Side-chain choices in a nanobody against a HicB-like antitoxin

How does a binder grip a helix on which charged side chains sit among small and oily ones? It must cover the nonpolar surface while finding partners for the polar groups it takes out of water. That is the problem posed by our target, a bacterial protein with a HicB-like antitoxin domain.

Here is the target: MKYEMIIYWSEDDQAFIVEVPDLPGCISDGATYEEAVRNAQEAMAAWIEVARELGREIPQPTTRLLSA

Here is the starting nanobody: EVQLVESGGGVVQPGRSLRLSCAASGFSVSDYSMHWVRQAPGKGLEWIGNIHEDGSTDYNPSLKSLVTISRDDSTNTLYLQMNSLRAEDTAIYYCARLVEDPSEEYDVDGYQLSWGKGTLVTVSS

A model of the two together, with the target as the first chain:
Amino acid sequence: MKYEMIIYWSEDDQAFIVEVPDLPGCISDGATYEEAVRNAQEAMAAWIEVARELGREIPQPTTRLLSA
Amino acid sequence: EVQLVESGGGVVQPGRSLRLSCAASGFSVSDYSMHWVRQAPGKGLEWIGNIHEDGSTDYNPSLKSLVTISRDDSTNTLYLQMNSLRAEDTAIYYCARLVEDPSEEYDVDGYQLSWGKGTLVTVSS
């Protein structure tokens, strides 16, 4: 599965924040871009596995079209 | 046999603290990335944070000022400390072990949840 990540710097947290729009509540951070993405991947895995165990619907990744 | 049993939930007043436990068997908590996730009634899931094999922690930035994850390797137990509890912290709290299967290097499909049934925390005055 290929979920979009939105990565931005937070001055308050002094860290890169990663939000996963298709997985509400799956938010992580890291000191570098690479750490933030790695942490987000683990957070997504944990989020999805608990959702499966609870029998919840797993959201499908949003498909984006590149603008011409 | 891999088992995770969450405990420590209950009814607490707003503003109080609570520590949840996750007793592990069949593996060592220090060998895996261990996670906490919660599910509030009528809401989706929320990833709380994890503790890595080396003891480092990462948290959901929305929660990091309120929570601390720790473990005790001698009792093979994972902990979640929650402070200044609010009504919105009412949820079932789950611990999870993530295992990457070396033979499966897909996105999240290579991870395996070792399950607990969760522990309910109710924050009510």

Every structure and verdict here comes from computational prediction of the interface, with no affinity measured. Numbering runs sequentially along each chain.

At the start, the nanobody's framework covers target Trp47, Val50 and Leu54 on the helix, and Ile27 on a nearby strand. Its CDR1 and CDR2 loops meet target Glu42, while CDR3 lies over target Ala45, Ile48 and Glu49. Each mutant is made from, and compared with, the best design so far, which we call the template.

1. We begin with p.Asn50His/p.Asp58Gly/p.Asp107Gly. In CDR2, Asn50 hydrogen-bonds to target Glu42, and Asp58 bonds to target Asn39 while sitting near target Asp29; CDR3's Asp107 has no steady partner. The mutant is a better predicted binder and becomes the template. His50 rests on target Asn39, Gly58 makes no lasting contact, and Gly107 grazes target Gln41. Relieving repulsion between the aspartates may help, though no edit is isolated.

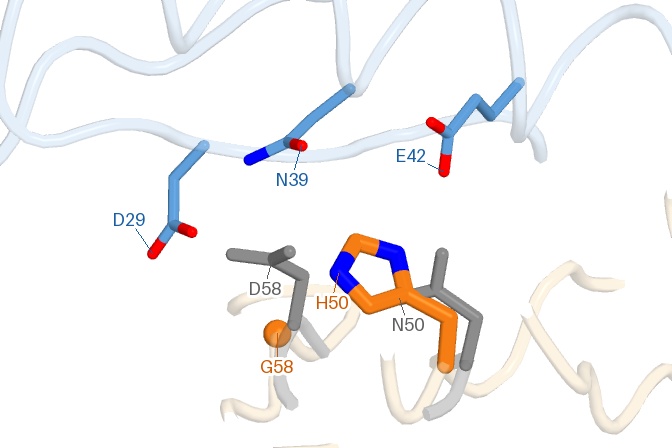
The edits p.Asn50His/p.Asp58Gly with target Asp29, Asn39 and Glu42; old side chains are gray, new ones orange and target residues blue. Each close-up shows one of several predicted models, with close polar atoms joined by dashes; the discussion ignores those that don't recur across predictions.

2. Next, p.Tyr59His changes a CDR2 residue that only brushes target Ser28 and Asp29. Predicted binding is about the same, so the template stays. Histidine brushes the same pair, suggesting that little depends on which ring sits here.

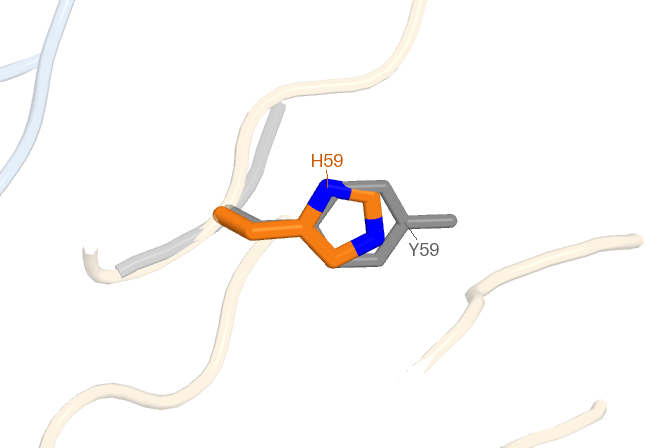
The edit p.Tyr59His, with no target residue near enough to draw.

3. Now take p.Ser33His/p.His50Ser/p.Leu98Arg. CDR1's Ser33 hydrogen-bonds to target Glu42, CDR3's Leu98 leans on that glutamate, and His50 touches target Asn39. This is a far poorer predicted binder. It has no reliable pose, so crowding by two larger side chains around the glutamate is only a guess.

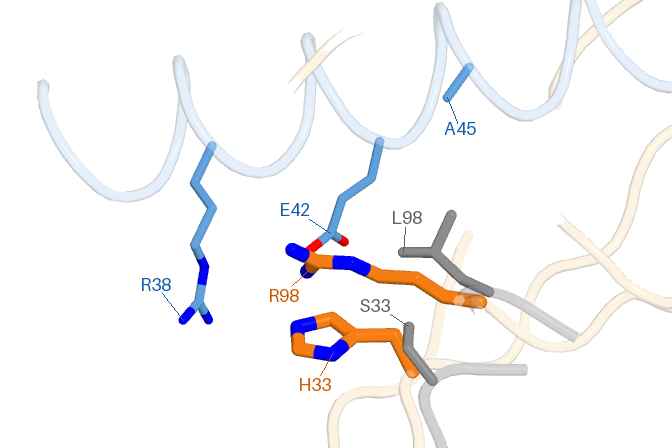
The edits p.Ser33His/p.Leu98Arg with target Arg38, Glu42 and Ala45.

4. In p.Tyr59Phe/p.Gly107Asp/p.Leu113Thr, the first two positions hardly reach the target, whereas CDR3's Leu113 lies against target Ala45, Ala46 and Glu49. We get a better predicted binder and carry all three edits forward. Phe59 and Asp107 remain peripheral, and Thr113 keeps only the Glu49 contact. Binder Leu98 now reaches target Ala46, and binder His35 bonds to target Glu42. Perhaps the smaller threonine lets its neighbours settle, but the credit cannot be divided.

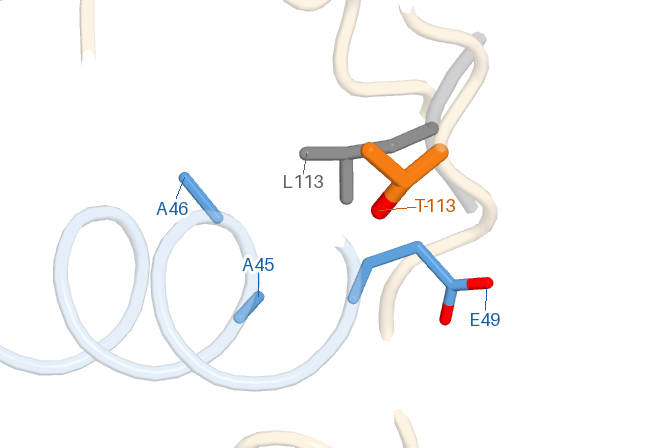
The edit p.Leu113Thr with target Ala45, Ala46 and Glu49.

5. Consider p.Ser33Gly/p.Leu98Gly/p.Val108Thr. Ser33 and Leu98 both meet target Glu42, and CDR3's Val108 sits among target Met1, Met44, Ala45 and Ile48. The result is a poorer predicted binder. The pose shifts, and all three positions lose steady contact. Removing two side chains and making a third more polar probably sacrifices too much packing.

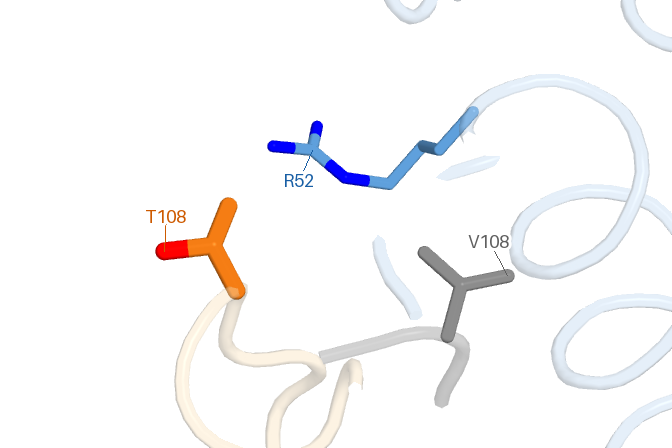
The edit p.Val108Thr with target Arg52, the old binder laid onto the new pose.

6. The single edit p.His35Tyr replaces a CDR1 histidine that bonds to target Glu42 and fits against target Ala46. Predicted binding is far poorer, with no dependable pose. The larger ring probably cannot fit so close to the helix.

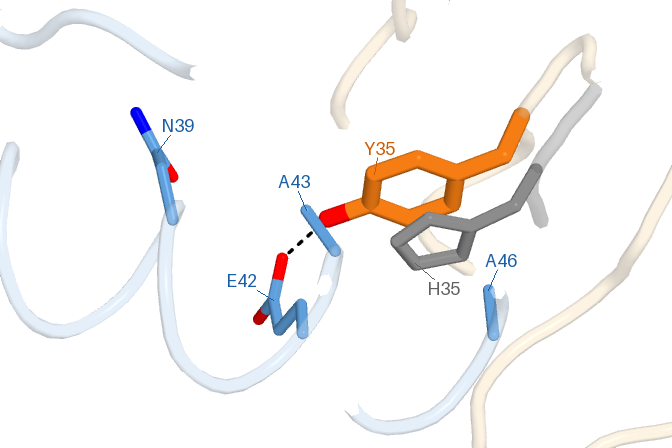
The edit p.His35Tyr with target Asn39, Glu42, Ala43 and Ala46.

7. With p.Asp107Ile/p.Asp109Leu/p.Thr113Val, CDR3 becomes oilier. Asp107 skims the target's amino terminus, Asp109 bonds to the backbone of target Met1, and Thr113 touches target Glu49. The mutant is a comparable predicted binder and is not kept. Ile107 has no steady contact, Leu109 meets target Met1, Met44 and Ala45, and Val113 adds target Ala45. New packing may simply offset the lost hydrogen bond.

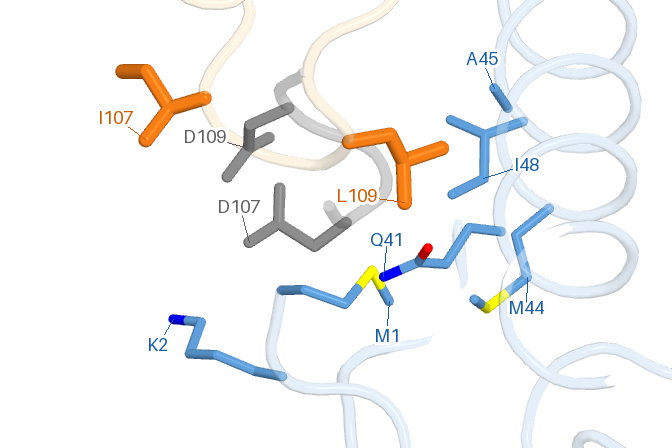
The edits p.Asp107Ile/p.Asp109Leu with target Met1, Lys2, Gln41, Met44 and Ala45.

8. Now comes p.Ser33Arg/p.Phe59Arg/p.Val108Tyr. Ser33 bonds to target Glu42, Phe59 skims the target strand, and Val108 occupies the nonpolar patch around target Met44. A far poorer predicted binder results. It cannot be placed reliably; excess bulk at binder position 33 or 108 is a plausible cause.

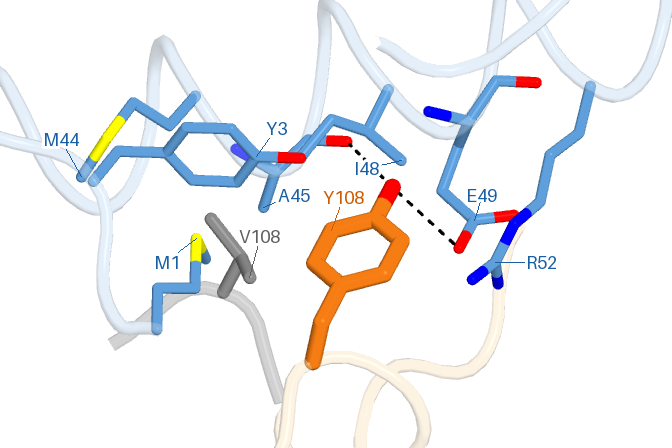
The edit p.Val108Tyr with target Met1, Tyr3, Met44, Ala45 and Ile48.

9. The mutant p.His35Tyr/p.Tyr106Thr/p.Thr113Asn alters the histidine on target Glu42, a CDR3 tyrosine without steady contacts, and the threonine on target Glu49. It is a far poorer predicted binder, with an uncertain pose. The edit at position 35 does as much alone, so it is probably explanation enough.

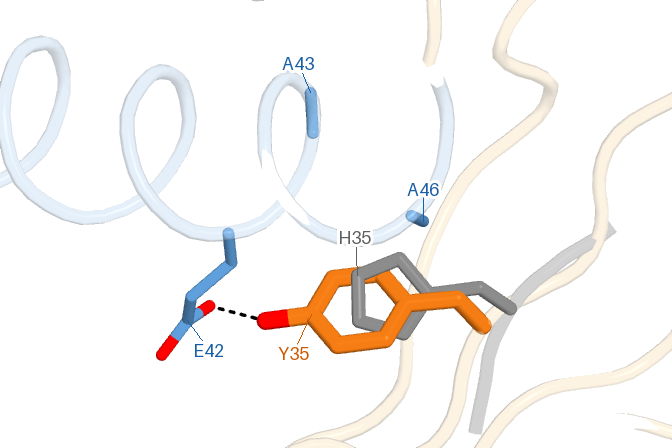
The edit p.His35Tyr with target Glu42, Ala43 and Ala46.

10. In p.His35Val/p.Glu105Trp/p.Thr113Arg, the same partners of target Glu42 and Glu49 change, along with CDR3's unengaged Glu105. Predicted binding is far poorer, and no trustworthy pose emerges. Valine lacks histidine's reach and polarity, which may matter, though either bulky newcomer could contribute.

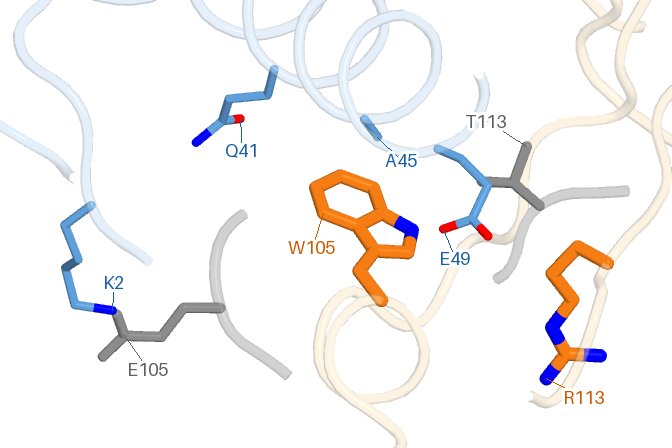
The edits p.Glu105Trp/p.Thr113Arg laid onto the template's pose, with target Lys2, Gln41, Ala45 and Glu49.

11. Take p.His50Ser/p.Tyr106His/p.Tyr111Ser. His50 touches target Asn39, Tyr106 has no steady partner, and CDR3's Tyr111 spans target Gln41, Glu42 and Ala45. This mutant is a poorer predicted binder. Ser50 only grazes target Glu42, His106 and Ser111 make no lasting contact, and binder His35 loses its hydrogen bond. The two serines probably leave too much helix uncovered.

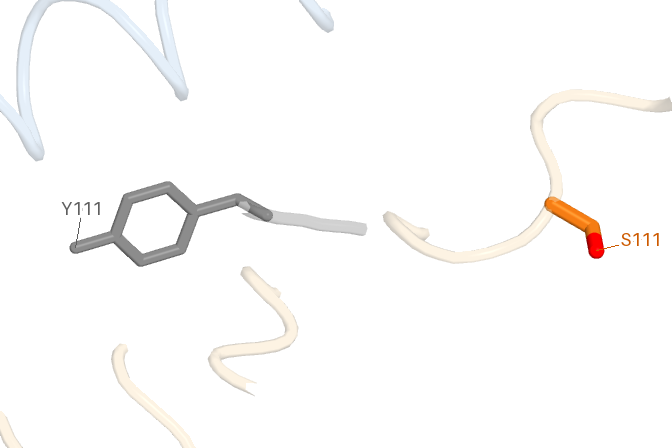
The edit p.Tyr111Ser, the old binder laid onto the new pose, with no target residue near enough to draw.

12. With p.His35Leu, a nonpolar side chain of similar size replaces the ring on target Glu42 and Ala46. That makes a far poorer predicted binder. Leucine keeps the alanine contact but neither bonds to nor packs against the glutamate, and new CDR2 bonds to target Asn39 do not compensate. Together with tyrosine and valine, this suggests the position needs a compact polar ring.

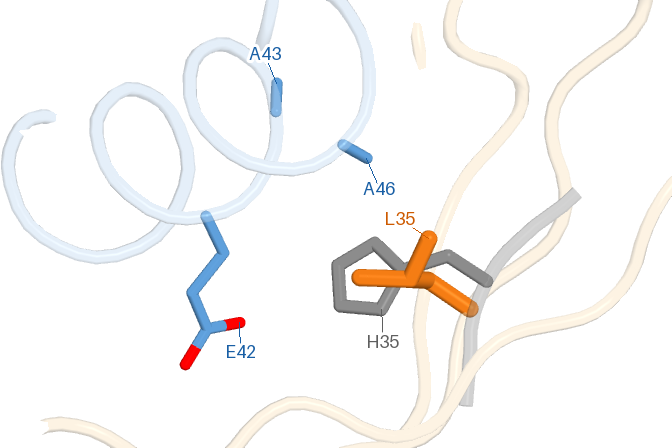
The edit p.His35Leu with target Glu42, Ala43 and Ala46.

13. Next is p.Phe59Leu/p.Tyr111Val/p.Thr113Val. Phe59 skims the target strand, Tyr111 covers target Gln41, Glu42 and Ala45, and Thr113 meets target Glu49. Predicted binding is poorer. Contacts at positions 59 and 113 change little, but Val111 retains only Ala45, and binder Glu100 now lies near target Glu42. Reduced packing and charge repulsion may both contribute.

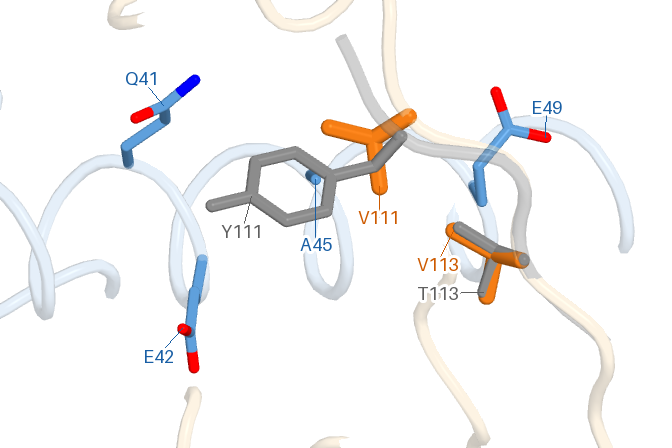
The edits p.Tyr111Val/p.Thr113Val with target Gln41, Glu42, Ala45 and Glu49.

14. The edit p.Asp109Tyr replaces the aspartate bonded to the backbone of target Met1. We get a similar predicted binder, and the template stands. Tyrosine leans on target Gln41 instead, so that hydrogen bond again looks exchangeable for packing.

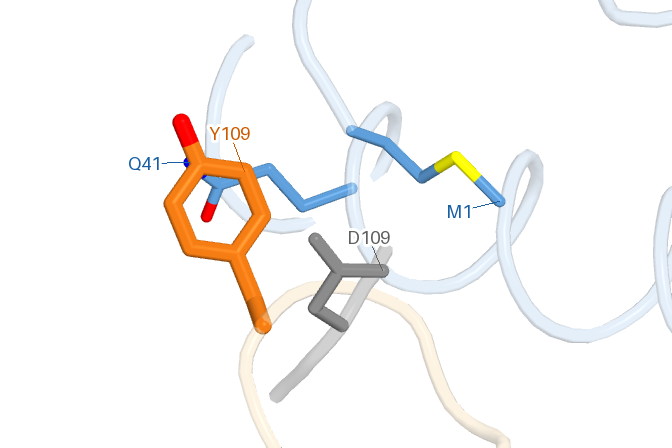
The edit p.Asp109Tyr with target Met1 and Gln41.

15. Now p.Tyr111Leu alone changes the ring lying across target Gln41, Glu42 and Ala45. Predicted binding is essentially unchanged, and we keep the template. Yet leucine merely grazes target Glu49, and binder His35 loses its bond to target Glu42. The contacts do not explain this tolerance, which warns us against reducing His35 to one hydrogen bond.

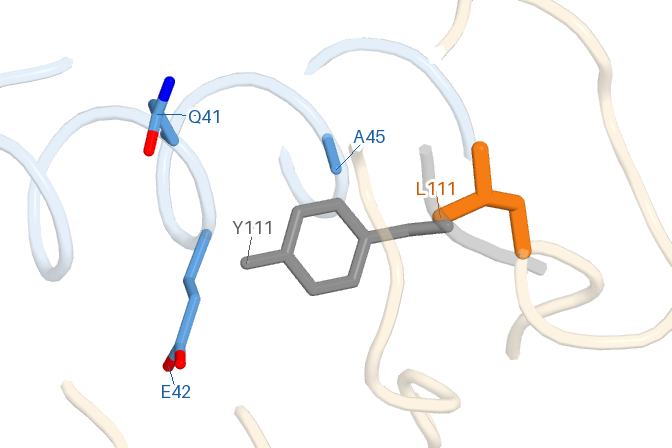
The edit p.Tyr111Leu with target Gln41, Glu42 and Ala45.

16. With p.His50Asn, the histidine resting on target Asn39 returns to the starting residue. The mutant is a better predicted binder and becomes the template. Asn50 hydrogen-bonds to both target Asn39 and Glu42. Nearby, binder His52 also bonds to target Asn39, and binder Glu53 forms a salt bridge with target Arg38. The smaller amide seems to let CDR2 assemble a polar network.

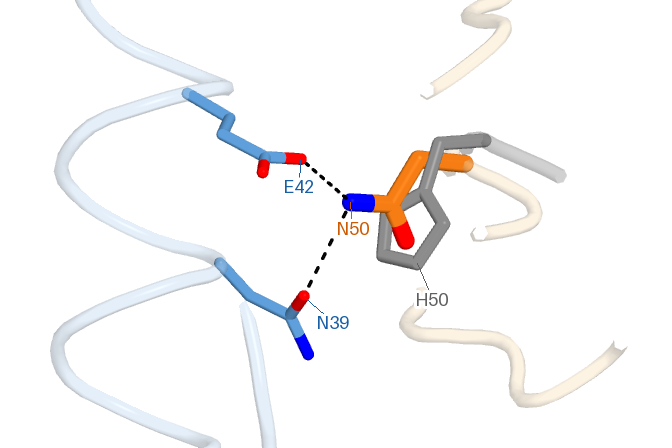
The edit p.His50Asn with target Asn39 and Glu42.

17. Consider p.Glu53His/p.Phe59His/p.Thr113Val. Binder Glu53 pairs with target Arg38, Phe59 now bonds through its backbone to target Asp29, and Thr113 touches target Glu49. This is neither a better nor a poorer predicted binder, so the template remains. The salt bridge disappears, while His59 and Val113 preserve their predecessors' contacts. The bridge appears dispensable, and backbone bonds need no particular ring.

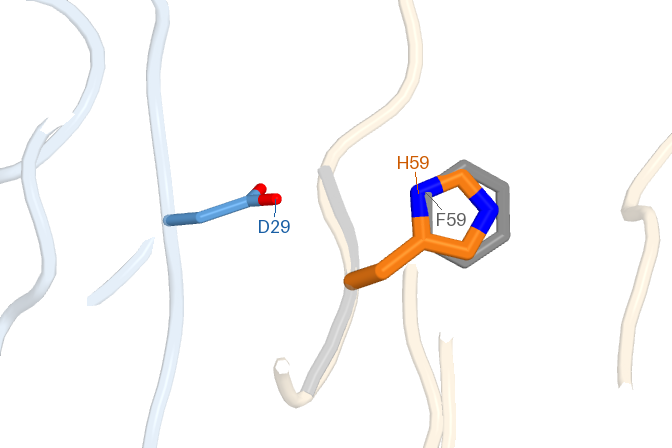
The edit p.Phe59His with target Asp29.

18. In p.Asn50Asp/p.His52Phe/p.Tyr111Pro, the first two residues each bond to target Asn39 and Glu42, and Tyr111 lies on target Glu42 and Ala45. The outcome is a far poorer predicted binder. Asp50 puts negative charge beside the glutamate, Phe52 touches it without hydrogen bonding, and Pro111 loses contact. Disruption of the polar network is a likely cause, although proline may also distort CDR3.

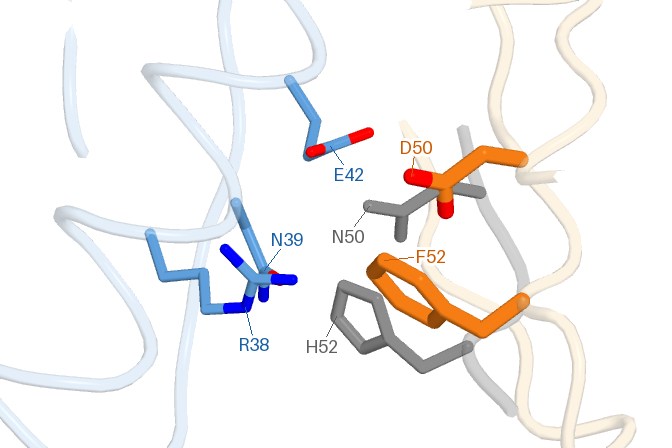
The edits p.Asn50Asp/p.His52Phe with target Arg38, Asn39 and Glu42.

The best design overall is mutant 16: EVQLVESGGGVVQPGRSLRLSCAASGFSVSDYSMHWVRQAPGKGLEWIGNIHEDGSTGFNPSLKSLVTISRDDSTNTLYLQMNSLRAEDTAIYYCARLVEDPSEEYDVDGYQTSWGKGTLVTVSS

It differs from the start by p.Asp58Gly/p.Tyr59Phe/p.Leu113Thr, since positions 50 and 107 return to their starting residues. It is a far better predicted binder than the start, with a confidently modelled interface.

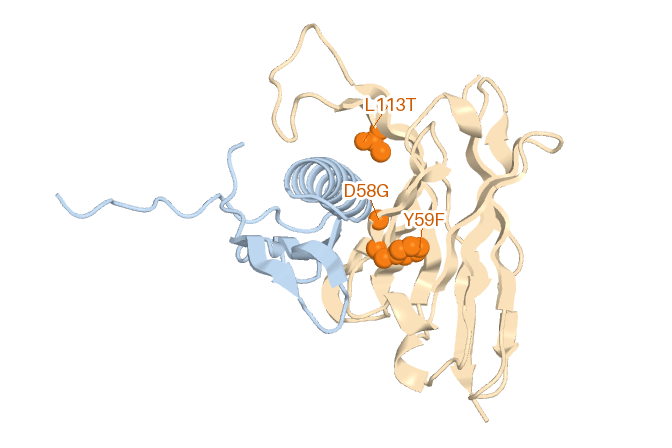
The final complex, target pale blue and binder pale orange, with side chains that differ from the start as orange spheres.

So what does this target want? The predictions favor compact, neutral hydrogen-bond donors around target Glu42: binder Ser33, His35, Asn50 and His52. Single edits support His35 and Asn50, while the evidence for the others comes from combinations. The favored model also has nonpolar packing from binder Leu98 and Val108, and from the unvaried framework residues Val37, Leu45, Trp47, Pro61 and Tyr94. Glycine at binder position 58 and threonine at 113 accompany gains, and positions 59, 109 and 111 allow some latitude.

The predictions disfavor replacing binder His35 and, less directly, placing acids beside target Glu42 or Asp29, adding bulk at binder positions 33, 98 and 108, or stripping several packing side chains at once.